Student: What surface of the target does this binder cover?

Tutor: The target is the cell division coordinator CpoB. The minibinder, 65 residues in three helices, covers a helical stretch bearing leucine and isoleucine, and a second helical patch where aromatic and charged side chains mix. All structures and binding effects here are computed, and only experiments could confirm them.

Student: The target sequence is MISKLTITSVALLFASQVFSQAHVVDPQPQPGMAAKPQKMPEEVAPSPQSQSEIYYQLQLLQQEVLQLRGMVEEQAHELKRLKQQRLDDYLDLDRRLSKVGQGDFTGTKTTPTDIRSTAESAAAASAGAPEQELQEYKDAIDLVLRKQDYKNAVIALKQHLDNYPKGRYAANAQYWLGELYLKDNELEQSRQWFSRLLGEFPNHTKVPDAKYKLGRVYDMMGDKATAKKMLQEVVASKTSASNLARDYLDTHFAE

The starting binder is MTEWELVELVVRDGTEEQFDALLAIVPARREIAAKNPGGDLDYLYYSDLIQFLEEGLEEKRRRAA

In silico complex, binder last:
């Protein structure tokens, strides 16, 4: 997050660092109701206190989104200004005939993934308990986001897929594995997990996002043709991922 | 309280109005994460929350029918 992106992080000034770290650190709302009960959350029927808590948290979240949007708009404005400055600098460099500076990632050789869907039918049938399935998935995601323990998160997500190979969160777990391997620059493993999601859950709501990510993975591996084709398919899908794919094509495939 | 815990409360106990509020808020946060360098994990987190909200709302409507 240092290279060209340092301009972005500098332009974020204070907010992005605080939010990325303080995502859960500052639960310091200034509410009129600071009820800090003993954690008796087992409510099935909506209680007035539970509804009060929900409304309060929604208002805090909305205020935070408005603040973040303002910061992103400032960052976008500054990025536009810096982009114009770089274009001017690039025109100067054009006559220097520089031969370096093309960052190009050649995909490294990969090992075949030995992650296999096993015992899928039996595990799904025996689990039966939706709350246990969700809790297991949630614990794996907590390793990613709260503990930042990516090694154990990968293990937990694979275990979840072993326990619930066609479970409610199986496509989600495959997506997380694709992202975690991508974050670790394991491009072939990332490709395999995203591809597996597309093949095993072709109608899942995550498919457009997964195809977008897979297109990025192919681009990082140097397969520009496959990447462009996949990203164009995501654009045509007219989903929330379409904007992401369009922006990626505009920045990385400007020709 | 985390956004995940808030979503869990709304899925379990929430009104359609509360679902609609979160389904306006969480996608906005996801869009912010999408524009943030290094925000891929946060993007996916918010995508999961959106999925849980949509599934929960659909289930709530089915049980009310």
């Amino acid at each position: 997050m240092i290279s060209k992106l340092t301009i972005t992080s500098v332009a974020l000034l204070f907010a992005s660092q605080v939010f990325s770290q303080a995502h859960v650190v500052d639960p310091q709302p200034q509410p009129g109701m600071a009820a800090k009960p003993q954690k008796m959350p087992e409510e099935v029927a909506p209680s007035p206190q539970s509804q009060s808590e929900i409304y309060y948290q929604l208002q805090l979240l909305q205020q935070e989104v408005l603040q973040l949007r303002g910061m992103v708009e400032e960052q976008a404005h500054e990025l536009k200004r810096l982009k114009q400055q770089r274009l001017d600098d690039y025109l100067d460099l054009d006559r220097r005939l520089s031969k370096v500076g093309q960052g190009d990632f050649t995909g490294t050789k990969t090992t075949p993934t030995d992650i296999r869907s096993t015992a899928e039918s039996a595990a799904a049938a025996s689990a039966g308990a939706p709350e246990q399935e969700l809790q297991e998935y949630k614990d794996a995601i907590d390793l990613v986001l709260r503990k930042q323990d990516y090694k154990n998160a990968v293990i937990a997500l694979k275990q979840h897929l072993d326990n619930y190979p066609k479970g409610r969160y199986a496509a989600n777990a495959q997506y997380w594995l694709g992202e975690l391997y991508l974050k670790d620059n394991e491009l072939e493993q990332s490709r395999q997990w995203f591809s597996r999601l597309l093949g095993e859950f072709p109608n899942h709501t995550k498919v457009p996002d997964a195809k977008y990510k897979l297109g990025r993975v192919y681009d990082m591996m140097g397969d520009k043709a496959t990447a462009k084709k996949m990203l164009q398919e995501v654009v045509a899908s007219k989903t929330s991922a379409s904007n992401l794919a369009r922006d990626y094509l505009d920045t990385h495939f400007a020709e | 309280m985390t956004e995940w815990e808030l979503v869990e409360l709304v899925v379990r106990d929430g009104t359609e109005e509360q679902f609609d509020a979160l389904l306006a808020i969480v996608p906005a946060r996801r869009e912010i994460a999408a524009k943030n360098p290094g925000g891929d994990l946060d993007y996916l987190y918010y995508s999961d929350l959106i999925q849980f909200l949509e599934e929960g709302l659909e289930e709530k409507r089915r049980r009310a029918a």

Each mutant is compared with the template, the best binder so far. How does Glu17→Ala + Ile25→Arg + Gln51→Arg fare?

Tutor: It underperforms badly in silico, with no reliable placement on CpoB. In the template, Ile25 on helix 2 lies against target Leu61 and Gln62, Gln51 on helix 3 hydrogen-bonds to target Asn172, and Glu17 only grazes the target. Long, charged arginines may suit neither site, but the swaps cannot be separated.

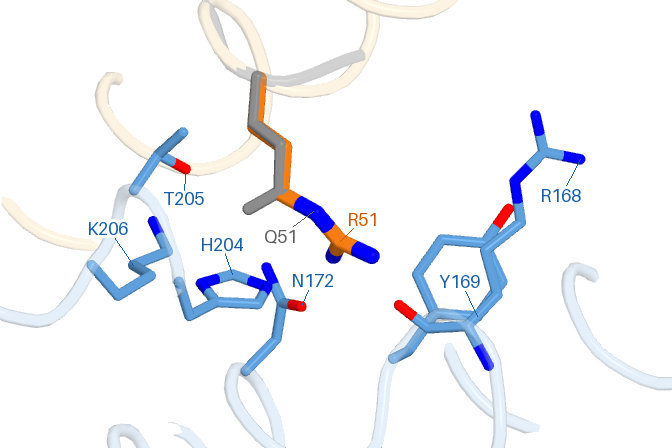
Binder Gln51→Arg is overlaid on the template pose near target Asn172, with the old side chain gray, the new one orange and target residues blue. The close-ups each come from a single predicted structure, whose polar contacts are dashed; a bond that most other predictions lack is treated as absent in the text.

Student: What about Glu8→Asn + Ala28→Glu + Phe52→Val?

Tutor: This mutant underperforms, and its pose is uncertain. It gives up the charge that pairs binder Glu8 with target Lys138, and the ring that rests on target Tyr137 and Tyr169. Either loss could matter, as could placing a charge at binder position 28, beside target Val65.

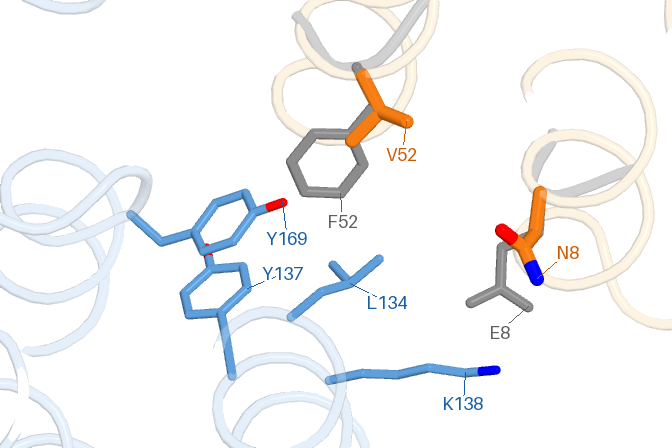
Binder Phe52→Val and Glu8→Asn are overlaid on the template pose near target Tyr137, Lys138 and Tyr169.

Student: And Ile32→Trp + Pro37→Trp?

Tutor: It underperforms in silico. Binder Ile32 on helix 2 nestles against target Leu68, Arg69 and Val72, whereas neither tryptophan, there or in the following loop, finds a lasting partner. The binder shifts, and the added bulk buys no interface.

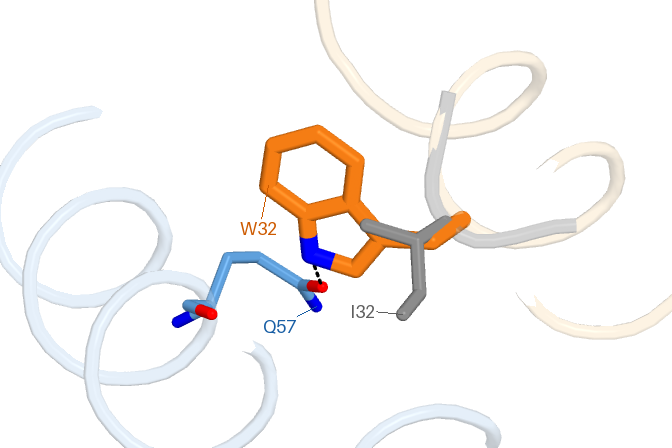
Binder Ile32→Trp appears with target Gln57, the template overlaid on the new pose.

Student: What does Leu41→Phe do?

Tutor: It outperforms the template in silico and replaces it. Binder Leu41 on helix 3 touches target Tyr150, Trp176 and Lys183. Phenylalanine keeps those and, as the pose adjusts, also reaches target Val144, Glu179 and Leu180. The broad ring probably fills this largely hydrophobic pocket more completely.

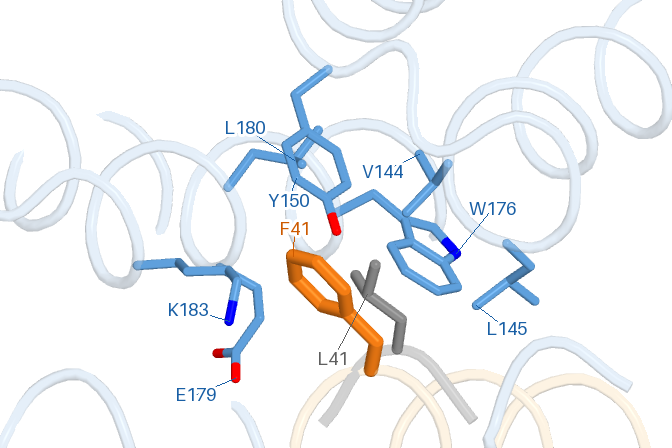
Binder Leu41→Phe is shown among target Val144, Tyr150, Trp176 and Leu180.

Student: How about Ile32→Ala + Leu44→Ser + Gln51→Asp?

Tutor: That combination underperforms. Binder Ser44 gains a hydrogen bond to target Glu179, and binder Asp51 keeps target Asn172 while adding Thr205 and Lys206. However, binder Ala32 loses the isoleucine's packing, and helix 1 sheds contacts as the pose moves. Extra polar bonds do not guarantee better predicted binding.

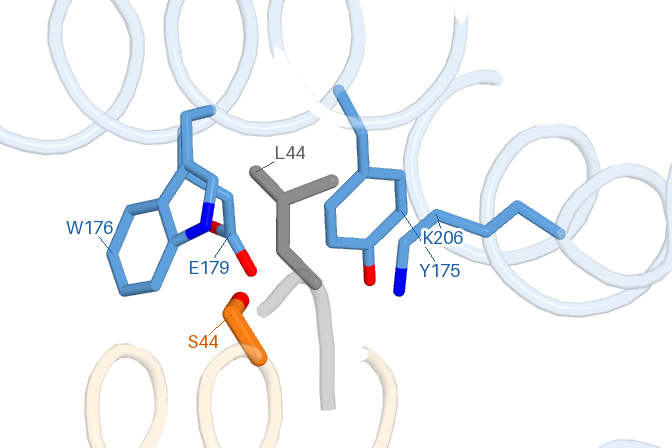
Binder Leu44→Ser is shown beside target Tyr175, Trp176, Glu179 and Lys206.

Student: What happens with Glu17→Lys + Tyr45→Thr + Gln51→His?

Tutor: It underperforms by a wide margin, leaving no trustworthy pose. Threonine may be too short to reach target Leu145 as binder Tyr45 does, and histidine may miss the hydrogen bond to target Asn172. Binder Glu17 has no regular contact to lose.

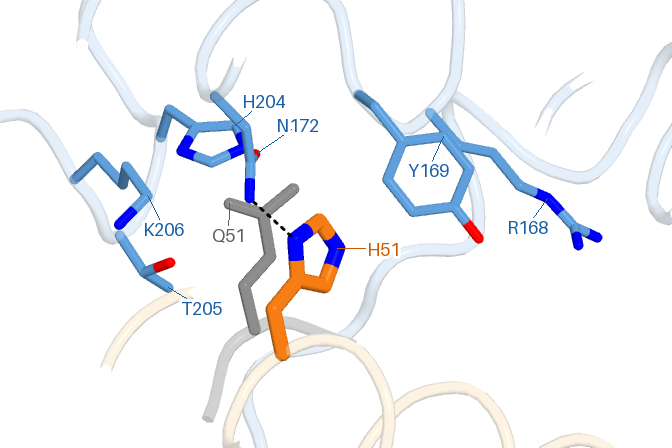
Binder Gln51→His appears near target Asn172, His204 and Lys206.

Student: And Ser47→Glu alone?

Tutor: The mutant underperforms severely in silico and cannot be placed with confidence. Binder Ser47 on helix 3 hydrogen-bonds to target Asp209. Glutamate would push a longer, negative side chain toward that acid, so repulsion and crowding are likely causes.

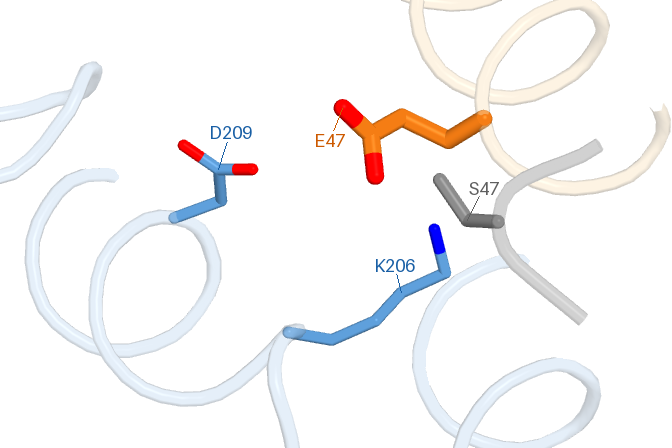
Binder Ser47→Glu is shown with target Lys206 and Asp209.

Student: How does Glu3→Gln + Asp40→Ser + Leu44→Tyr compare?

Tutor: It underperforms heavily, with no dependable pose. Neutralizing binder Glu3 and Asp40 should ease repulsion from target Glu64 and Glu179, but sacrifices a salt bridge to target Lys213. Tyrosine may also be too large where binder Leu44 meets target Tyr175 and Trp176.

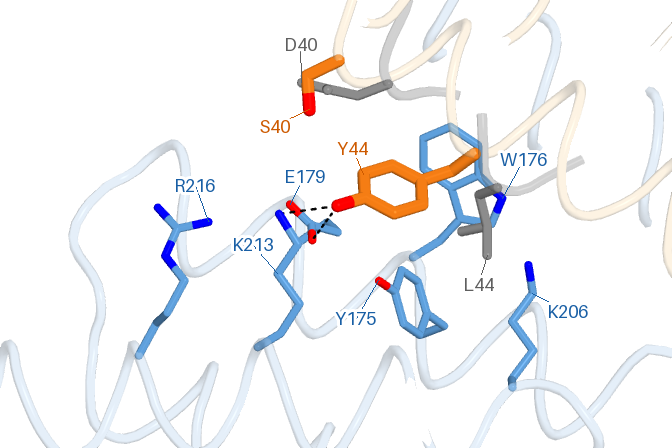
Binder Leu44→Tyr and Asp40→Ser appear with target Tyr175, Trp176, Glu179 and Lys213.

Student: What of Asn36→Glu + Gln51→Ser?

Tutor: In silico, it greatly underperforms. Binder loop position 36 skims target Val72 either way, but the short Ser51 loses the hydrogen bond to target Asn172. The binder shifts, and its Phe52 leaves target Tyr169, suggesting that this part of helix 3 loosens.

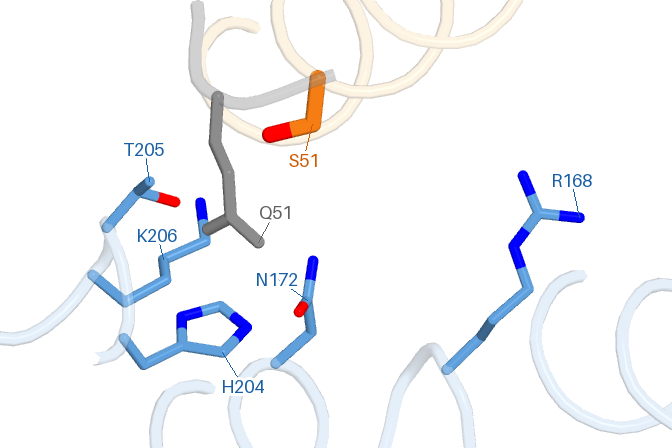
Binder Gln51→Ser is drawn with target Asn172, Thr205 and Lys206.

Student: And Glu8→Ala + Arg30→Thr + Leu44→Phe?

Tutor: This one underperforms sharply, and its placement is unresolved. The swaps remove the binder charges that pair with target Lys138 and Asp209. The ring at binder position 44 could also crowd target Tyr175 and Trp176, though no single swap can be blamed.

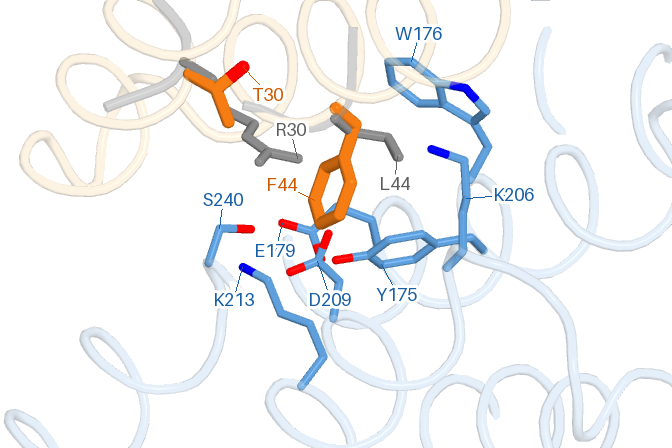
Binder Leu44→Phe and Arg30→Thr are overlaid on the template pose near target Tyr175, Trp176 and Asp209.

Student: What comes of Leu44→Ala + Tyr45→Phe?

Tutor: It outperforms by a large margin in silico and becomes the template, with Phe41 retained. Binder Ala44 still touches target Tyr175 and Trp176, and a backbone hydrogen bond now links it to target Lys206. Binder Phe45 keeps target Leu145 and adds Trp176. A small nonpolar side chain may let helix 3 settle closer, although this pair does not isolate that effect.

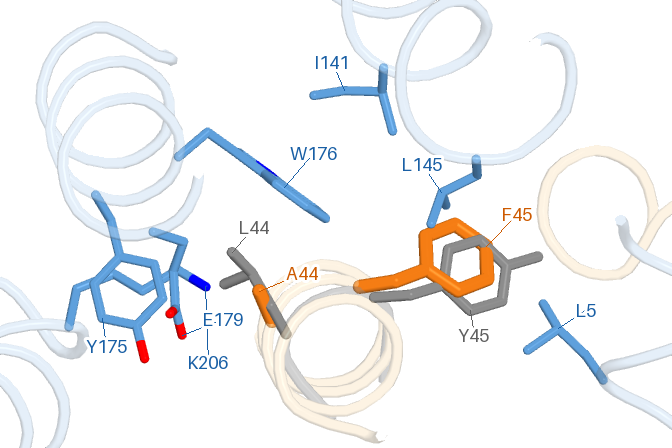
Binder Leu44→Ala and Tyr45→Phe are shown with target Leu145, Tyr175, Trp176 and Lys206.

Student: How does Pro27→Arg do?

Tutor: It performs on a par with the template, which stays. Neither residue at this helix 2 position holds on to CpoB. As the pose moves, binder Asp13 gains target Ser50 while binder Ala21 leaves target Leu58, changes that may offset each other.

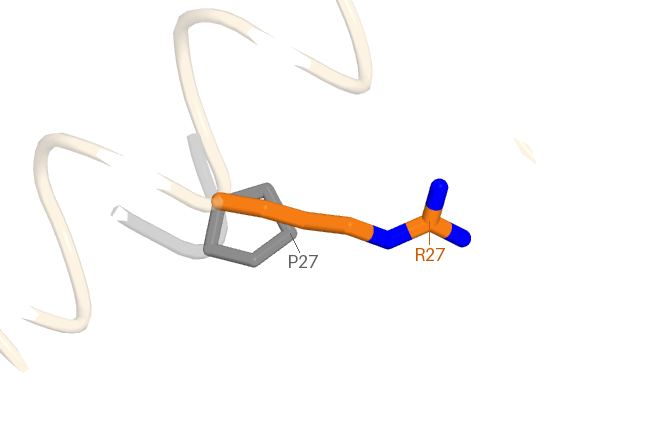
Binder Pro27→Arg is shown with no target residue near enough to draw.

Student: And Glu3→Leu + Glu5→Asp + Phe45→Tyr?

Tutor: This mutant outperforms in silico, so all three swaps carry forward. On helix 1, binder Asp5 gains a salt bridge to target Lys138, and binder Trp4 picks up target Ile141. Binder position 3 still only brushes target Leu61, and Tyr45 has the same partners as Phe45. The gain may come from helix 1, and the return of tyrosine suggests that Ala44 matters more in the earlier pair.

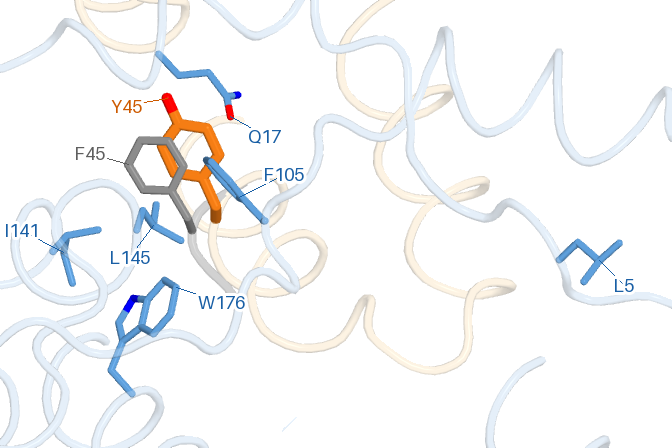
Binder Phe45→Tyr appears near target Ile141, Leu145 and Trp176.

Student: What about Asp13→Glu + Asp40→Glu?

Tutor: It roughly matches the template and is not adopted. Binder Glu13 preserves the hydrogen bonds to target Ser50 and Gln51. Binder Glu40 loses the salt bridges to target Lys213 and Arg216, but new packing against target Ser50 and Leu68 may compensate.

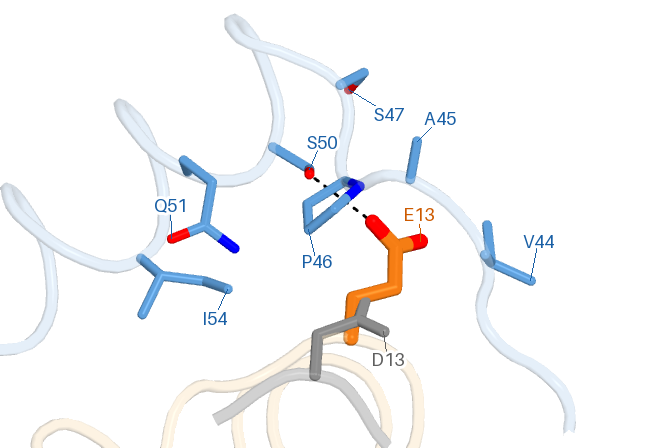
Binder Asp13→Glu is drawn with target Pro46, Ser50 and Gln51.

Student: How does Ile25→Ala + Ala33→Gly + Glu59→Lys fare?

Tutor: It underperforms drastically in silico. Binder Ala25 still meets target Leu61, so lost packing there explains little. Binder Lys59 brings a positive charge near target Arg168, and glycine may destabilize helix 2, but both explanations are tentative.

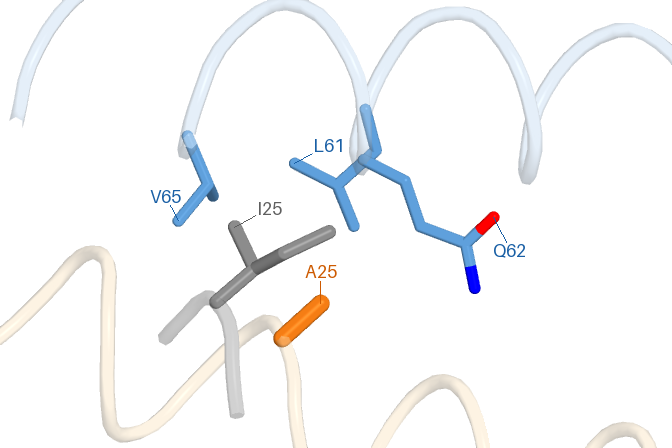
Binder Ile25→Ala is shown beside target Leu61, Gln62 and Val65.

Student: And Glu8→Lys + Ile25→Phe?

Tutor: The pair underperforms. Binder Lys8 trades target Lys138 for Glu131, and binder Phe25 lies against target Phe14, Leu61 and Val65. In the shifted pose, however, binder Asp5 also loses target Lys138, and binder Trp4 leaves target Ile141. Those losses may outweigh the gains.

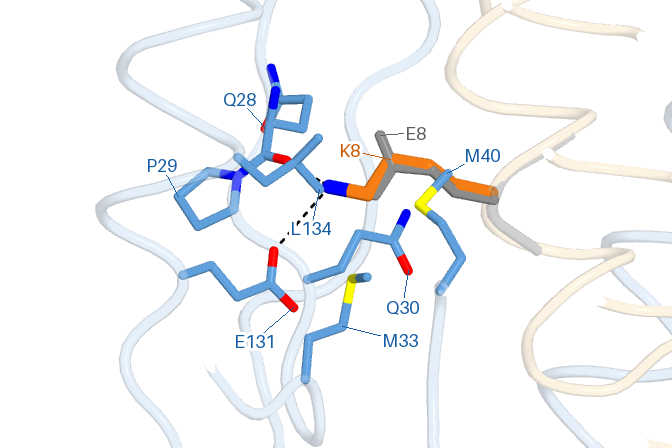
Binder Glu8→Lys appears near target Glu131 and Leu134, the template overlaid on the new pose.

Student: What does Ala21→Glu + Arg30→Lys do?

Tutor: It underperforms in silico. Binder Glu21 still touches target Leu58, while binder position 30 exchanges a hydrogen bond to target Ser240 for a salt bridge to Asp209. The contacts give no clear explanation, though a charge against leucine may be costly.

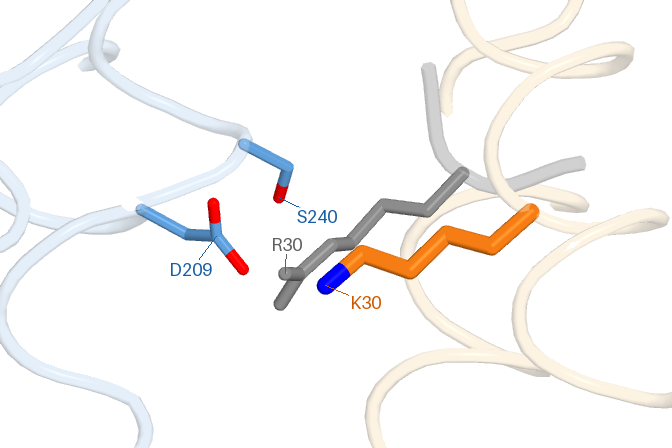
Binder Arg30→Lys is shown with target Asp209 and Ser240.

Student: Which design is best overall?

Tutor: The one carrying Glu3→Leu + Glu5→Asp + Leu41→Phe + Leu44→Ala, which far outperforms the start in silico and has a confidently predicted interface. Its sequence is MTLWDLVELVVRDGTEEQFDALLAIVPARREIAAKNPGGDFDYAYYSDLIQFLEEGLEEKRRRAA

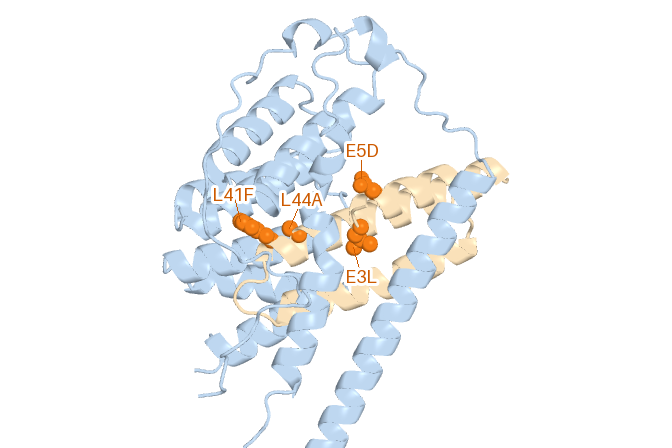
The whole final complex shows the target in pale blue and the binder in pale orange, with side chains that differ from the start as orange spheres.

Student: So what does CpoB want from a binder?

Tutor: On binder helix 3, the predictions favor phenylalanine at 41 for the pocket around target Tyr150 and Trp176, probably alanine at 44, and either tyrosine or phenylalanine at 45. They also favor keeping binder Ser47, and Gln51 facing target Asn172, although that glutamine is never swapped alone. Binder Asp48, unchanged throughout, bonds to target Tyr137, Asn172, Trp176 and Lys206.

On helix 1, they favor acids at 5 and 8 facing target Lys138, with binder Trp4 packed alongside. The binder's nonpolar Leu6, Leu9, Val10, Ala21 and Leu22 cover the patch around target Ile54 and Leu58.

The clearest thing to avoid is glutamate at binder position 47, near target Asp209. The combined swaps also argue, less directly, against rings at binder position 44 and against giving up the acid at 8 or the glutamine at 51.